Interviewer: What is the target?

Designer: A cytokinin riboside 5'-monophosphate phosphoribohydrolase from Actinomycetes, or possibly one domain of it.

Interviewer: And the site?

Designer: A strand with an acidic loop leading into it, beside a helix. A prediction model supplies every structure and binding outcome here, so nothing is measured.

Interviewer: The target sequence is: MSADQPAICVYCASGPVDEEYLRLAVDLGTGLAQAGLSLVSGGGNISMMGSIARATRSAGGRTIGVIPEHLMAKEVADLDADELIVTDTMRERKRLMEELSDGFVTLPGGIGTLEEFFETWTGGYLGEHDKPVVIVNLDGFYDPLLDWLRVLQTRGFVSEYALDRLIVVETAADAIAQLTRR

The starting binder, a nanobody, is: QVQLVESGGGLVQAGGSLRLSCAASGRTSSLLVMGWFRQAPGKEREFVAAINLIRGDTYYADSVKGRFTISRDNAKNTVYLQMNSLKPEDTAVYYCAAGRVLLKGRPDTRYDYWGQGTQVTVSS

Here is the predicted structure of the unmutated complex.
Amino acid sequence: MSADQPAICVYCASGPVDEEYLRLAVDLGTGLAQAGLSLVSGGGNISMMGSIARATRSAGGRTIGVIPEHLMAKEVADLDADELIVTDTMRERKRLMEELSDGFVTLPGGIGTLEEFFETWTGGYLGEHDKPVVIVNLDGFYDPLLDWLRVLQTRGFVSEYALDRLIVVETAADAIAQLTRR
Amino acid sequence: QVQLVESGGGLVQAGGSLRLSCAASGRTSSLLVMGWFRQAPGKEREFVAAINLIRGDTYYADSVKGRFTISRDNAKNTVYLQMNSLKPEDTAVYYCAAGRVLLKGRPDTRYDYWGQGTQVTVSS
Repeated sequence: MSADQPAICVYCASGPVDEEYLRLAVDLGTGLAQAGLSLVSGGGNISMMGSIARATRSAGGRTIGVIPEHLMAKEVADLDADELIVTDTMRERKRLMEELSDGFVTLPGGIGTLEEFFETWTGGYLGEHDKPVVIVNLDGFYDPLLDWLRVLQTRGFVSEYALDRLIVVETAADAIAQLTRR
Repeated sequence: QVQLVESGGGLVQAGGSLRLSCAASGRTSSLLVMGWFRQAPGKEREFVAAINLIRGDTYYADSVKGRFTISRDNAKNTVYLQMNSLKPEDTAVYYCAAGRVLLKGRPDTRYDYWGQGTQVTVSS
């Protein structure tokens, strides 16, 4: 059961990205704080992951970071988080991020972001959790992926039920609106 | 997977000083905080001091502020507790502890690893 303030897990890039993606992270972090939602992140302090954590705190929000030991240097552990947890493995990181959260948002990112997205989405449609799974398709960033998922549906590999579990939005504000529905 | 070994305990007169050491070994790169706790006979274990291993911030229980100082040697994975102006009520087994969780404002909780303790006895 959630504590006093719901927490939202955000998956995003930890490596170099263009400024528009950093702005998206800032907008989401600010929006989470203003909506009374805590941030759960991978616990890194660079790129989008760092930007969302700093923006959340700057707007008065609470942040929780979860970072595996072997990534503490590469992602620069976020020591300003309200809670920072070091895990032994990526698998433990992902499990704990899910456990701590009441919903999930995927921002533009690479392989690690997508791997986290698929695990969380799969858990939802298999009934392991009933938490909202949101993906932010900024300016069509995820159009090729979403188009392929629809092809997989027509070929019988992805059910309509699974796709109905995925909430696709285009902006940070729309993501927040979805996460604050009852 | 992290071992903590305390040293430096002993018998000392009231008003005297002792310096405790705690050496960490094993998977120490995951540690964010180390601290000291103490337990007197018949009492619950209580927080004494802690240090953030990354930034060096220190925290103290009210009962020891101004008398005890925690410090670290990052090169040796060792923390120290300098105990000055010792009183008979400081008599206890002192335990080193280390944690992989850093809670802002709560340095007295969430320790994963514990040493076996070292006895400090302060005589009048």

Numbering runs sequentially along each chain, without an antibody scheme. How do they meet?

Designer: The binder's CDR3 pairs backbone to backbone with target D82, L84 and V86. CDR1 reaches target E69, L84, V86 and D88, while CDR2 meets L79 and D80. Each round is compared with the best design so far, the template.

Interviewer: We begin with L103->V in CDR3, where the leucine rests against target E83. Is it affinity-enhancing, affinity-reducing or neutral?

Designer: Affinity-enhancing, by prediction, so it becomes the template. The valine still meets E83, and now binder V101 does too. Valine favors extended backbones, which may suit this strand pairing.

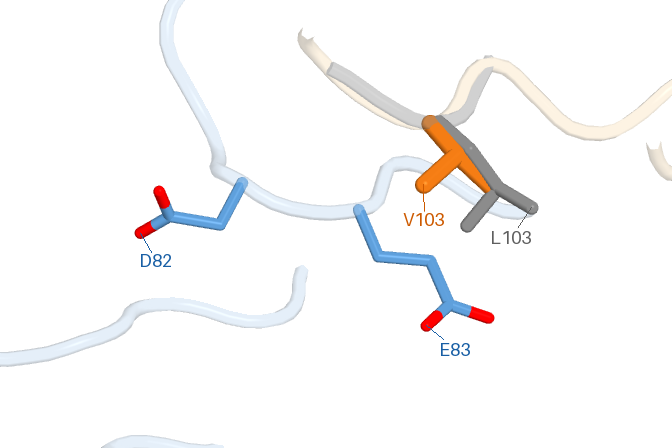
L103->V beside target D82 and E83, with the old side chain gray, the new one orange and target residues blue. In every panel, a dashed line is a polar contact in that particular model; a bond that most other predictions lack is treated as absent in the text.

Interviewer: Binder L102 makes a backbone hydrogen bond with target L84. Any binding penalty or bonus from L102->I?

Designer: A predicted penalty, so leucine stays. The backbone bond survives, and the contacts don't explain the loss.

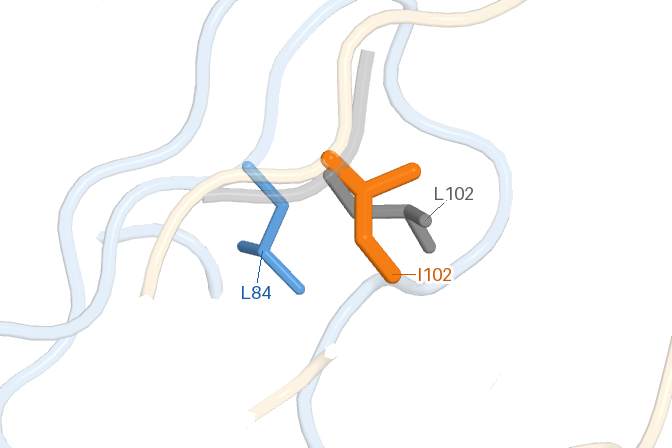
L102->I beside target L84.

Interviewer: G105, in CDR3, has no lasting target contact. How does G105->D compare with the template?

Designer: It probably matches it, and isn't kept. The aspartate finds no steady partner either. Binder V103 loses E83, and K104 loses its bond to the D80 backbone and its salt bridge with D82, apparently at little cost.

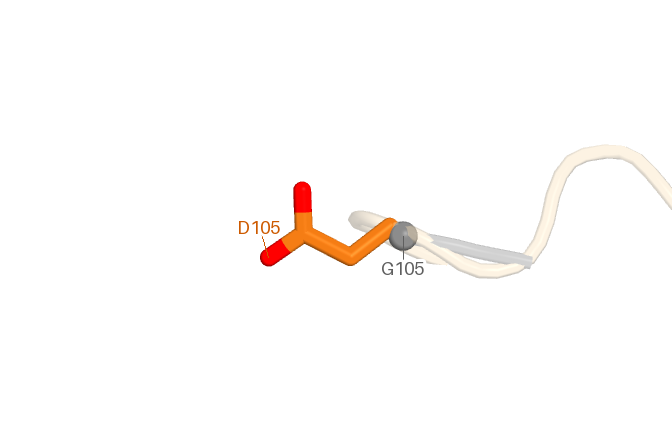
G105->D, with no target residue near enough to draw.

Interviewer: In CDR1, L32 lies against target L84 and V86. How does the L32->I variant bind?

Designer: About as the template does, in the model, so leucine stays. Isoleucine covers the same hydrophobic pair, which likely explains the tie. Binder I54 picks up target M72, while R27 loses its salt bridge with E69.

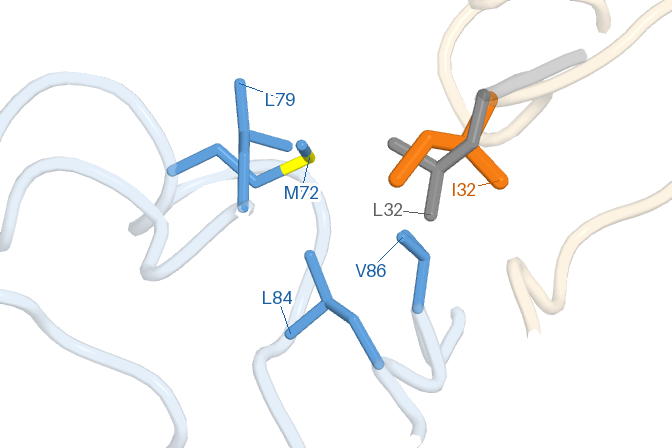
L32->I among target M72, L79, L84 and V86.

Interviewer: V101, in CDR3, touches target E83 and I85. Is V101->Y a gain, loss or wash?

Designer: A large predicted loss, and it is dropped. Tyrosine keeps those contacts and hydrogen-bonds to E83, but the salt bridges from binder K104 to D82 and R110 to E83 vanish. The ring may crowd out those charge pairs.

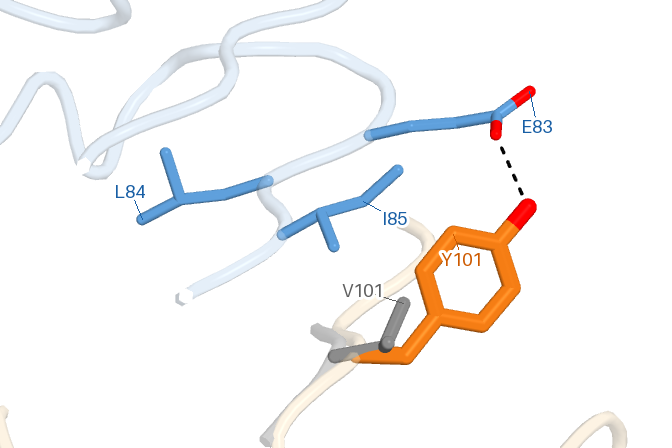
V101->Y beside target E83, L84 and I85.

Interviewer: Now R55->M + R100->G + V103->Y. In CDR2, R55 touches target L79 and pairs with D80. In CDR3, R100 bonds to the V86 backbone and pairs with D88, and V103 meets E83. How would you classify this variant?

Designer: Strongly affinity-reducing, as predicted, so the template stands. The model cannot place the binder reliably. Removing arginines from an acidic site is a plausible cause, but no single change can be blamed.

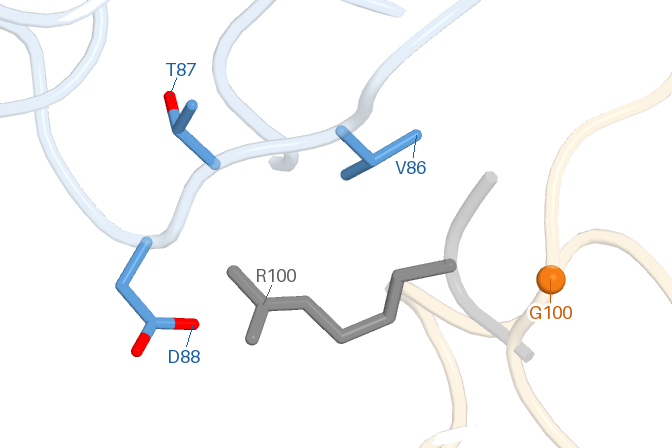
R100->G near target V86, T87 and D88, with the variant laid onto the template's pose.

Interviewer: Take L32->F + R55->I + V103->Y, at the positions touching target L84 and V86, L79 and D80, and E83, respectively. Any penalty or bonus?

Designer: A heavy predicted penalty, and nothing is kept. Again the binding pose is uncertain. This round and the previous one both remove R55 and add Y103, which makes those changes suspects without separating them.

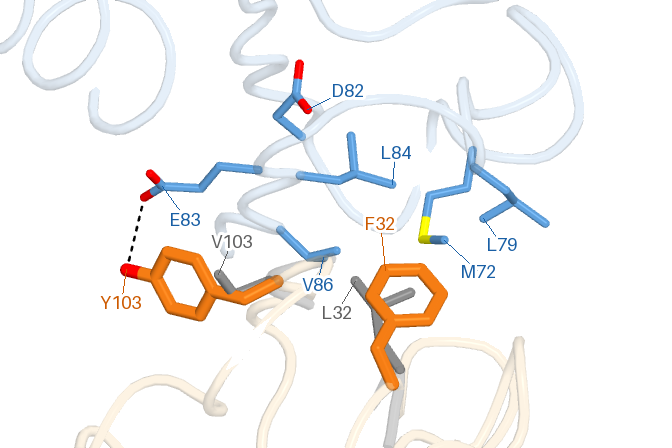
L32->F + V103->Y near target M72, L79, D82, E83, L84 and V86.

Interviewer: How does L32->G, at the leucine over target L84 and V86, compare with the template?

Designer: It probably falls far short, so leucine stays. No trustworthy pose emerges. Since isoleucine serves and glycine doesn't, this patch seems to need a hydrophobic side chain covering it.

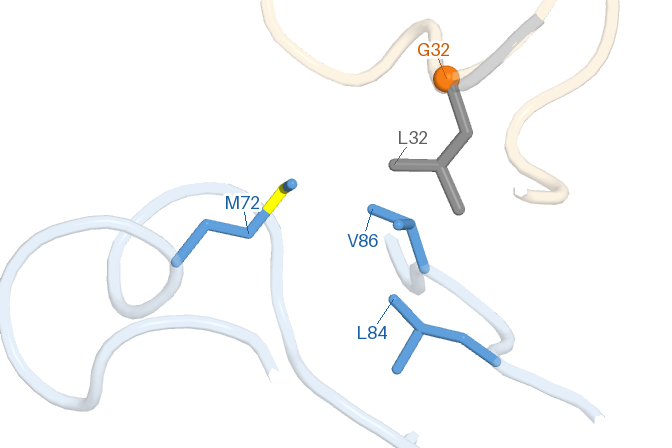
L32->G near target M72, L84 and V86, with the variant laid onto the template's pose.

Interviewer: S30, in CDR1, sits against target E69. How does the S30->G variant bind?

Designer: More tightly, the model predicts, making it the new template. Glycine only grazes E69, M72 and V86. Binder R100 gains a salt bridge with E69 and a hydrogen bond to the T87 backbone, though V101 loses E83. Removing the side chain may give that arginine room.

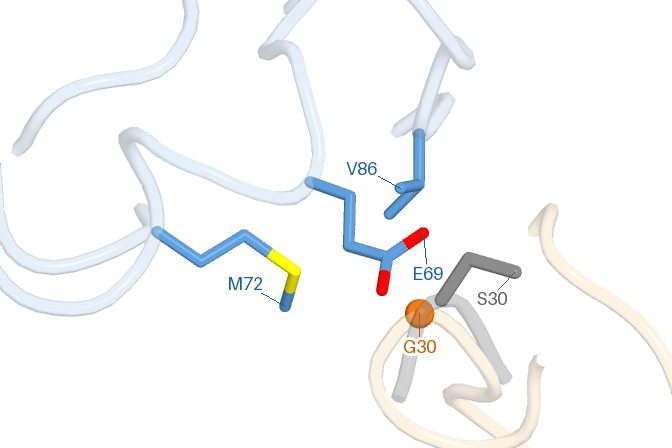
S30->G near target E69, M72 and V86.

Interviewer: Next is S29->G + L102->F + K104->Q. In CDR1, S29 touches and hydrogen-bonds to target E69. L102 bonds to the L84 backbone, and K104 to the D80 and D82 backbones, also forming a salt bridge with D82. Gain, loss or wash?

Designer: A predicted wash, so the template holds. G29 just brushes E69, and F102 keeps the backbone bond. Q104 gives up the salt bridge and the D80 bond, but retains the D82 backbone and reaches those of L79 and A81. These new bonds may compensate, though the changes could also offset one another.

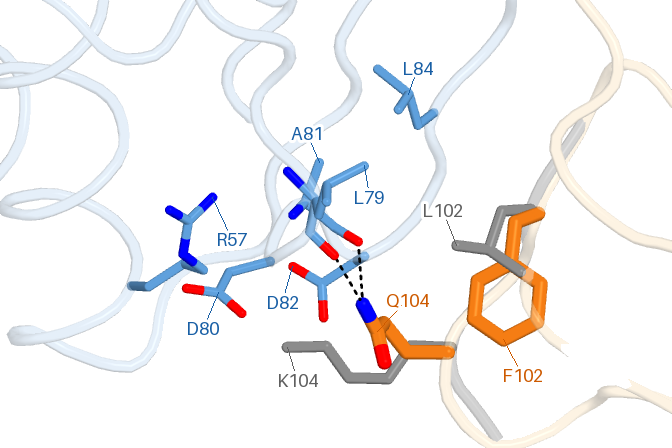
K104->Q + L102->F near target R57, L79, D80, A81, D82 and L84.

Interviewer: And S29->G alone, at the serine bonded to target E69? Which class is that?

Designer: Neutral, by prediction, and not adopted. Glycine leaves only a faint touch on E69, so the serine's hydrogen bond appears dispensable.

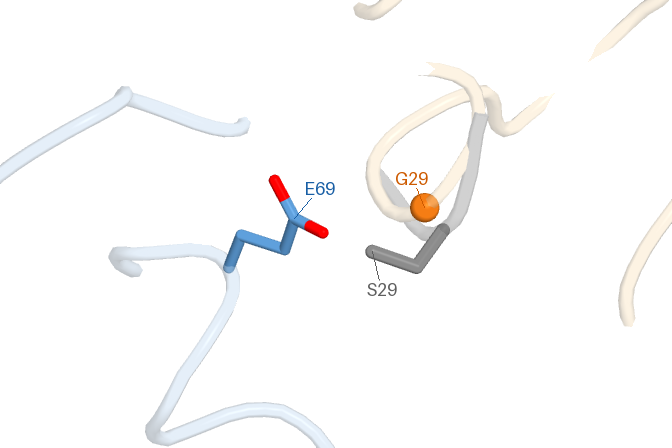
S29->G beside target E69.

Interviewer: Any penalty or bonus from L102->K, where the leucine pairs with the backbone of target L84?

Designer: A large predicted penalty, so it is discarded. Lysine keeps that bond and adds one to the L79 backbone. The contacts don't account for the drop, but a charge may be costly near those target leucines.

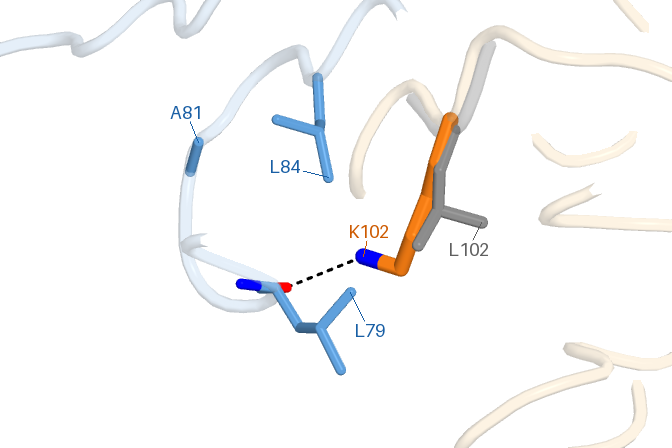
L102->K near target L79, A81 and L84.

Interviewer: Consider S29->G + I54->P + L102->F. S29 bonds to target E69, I54 in CDR2 rests on L79, and L102 pairs with L84. How does it compare with the template?

Designer: It probably outperforms it, and all three changes carry forward. G29 skims E69 and M72, P54 still meets L79, and F102 keeps the backbone bond. Proline might stiffen CDR2, but neither it nor the phenylalanine appears alone, so the credit belongs to the combination.

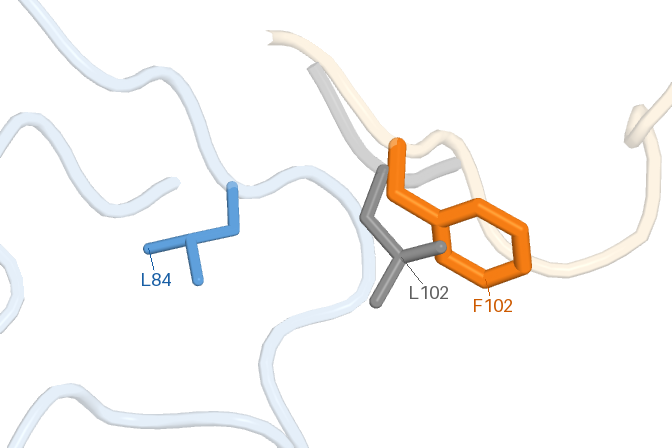
L102->F beside target L84.

Interviewer: Now P54->L + F102->L + G105->D. P54 touches target L79, F102 pairs with L84, and G105 has no regular partner. How does this variant bind?

Designer: More weakly, in the model, so the template stays. The changed positions keep their contact pattern, but binder R27 loses its salt bridge with D88. G105->D was neutral on an earlier template, which points tentatively to position 54 or 102.

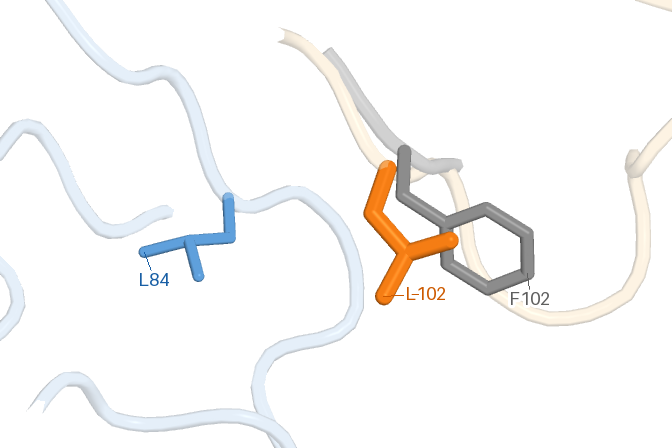
F102->L beside target L84.

Interviewer: G30 lightly brushes target E69, M72 and V86. Is G30->I a gain, loss or wash?

Designer: A predicted loss, so glycine stays. Isoleucine presses against E69 and V86, and binder V101 regains E83, yet the extra contact doesn't pay. With glycine ahead of both serine and isoleucine, this spot seems to favor open space or a flexible backbone.

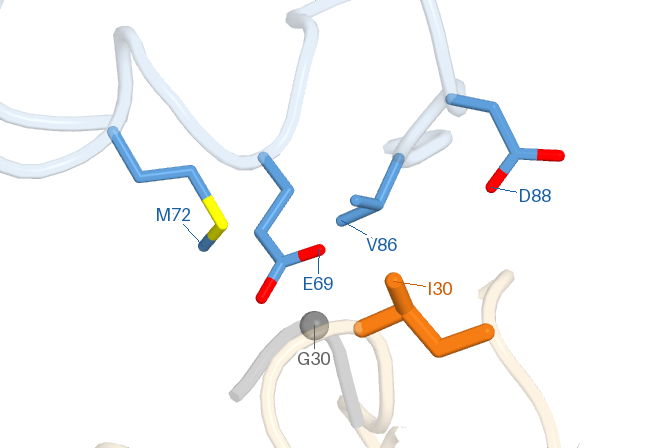
G30->I near target E69, M72, V86 and D88.

Interviewer: Which design is best overall?

Designer: The one carrying S29->G + S30->G + I54->P + L102->F + L103->V. It is predicted to bind far better than the start, with a confidently modelled interface.

Its sequence is: QVQLVESGGGLVQAGGSLRLSCAASGRTGGLLVMGWFRQAPGKEREFVAAINLPRGDTYYADSVKGRFTISRDNAKNTVYLQMNSLKPEDTAVYYCAAGRVFVKGRPDTRYDYWGQGTQVTVSS

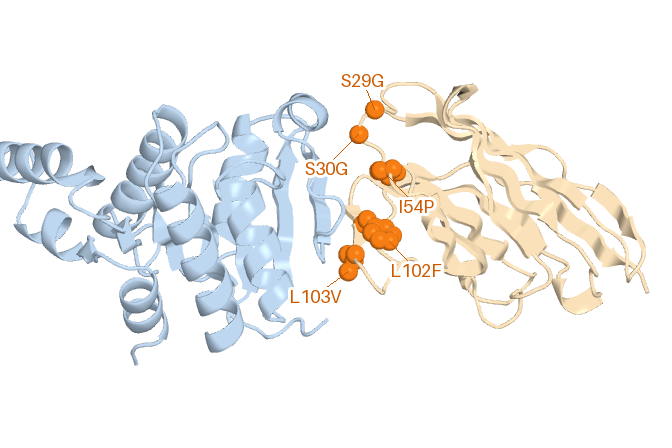
The final complex, with the target pale blue, the binder pale orange and side chains that differ from the start as orange spheres.

Interviewer: What does this target want from a binder?

Designer: The predictions favor a CDR3 whose positions 100, 102 and 104 pair with the backbones of target V86, L84 and D82, with compact valines at 101 and 103. Positive side chains meet the surrounding acids: binder R27 with E69 and D88, R55 with D80, R100 with D88, K104 with D82, and R110 with E83. Glutamine at 104 is tolerated in one combination.

They also favor leucine or isoleucine at binder position 32, over target L84 and V86, and glycine at 30. Proline at 54, against L79, and phenylalanine at 102 do well together, alongside glycine at 29.

They disfavor glycine at 32, isoleucine at 30, tyrosine at 101, and lysine or isoleucine at 102. Replacing R55 while putting tyrosine at 103 also looks risky, though both appear only with other changes. An added hydrogen bond or contact does not by itself mean better predicted binding.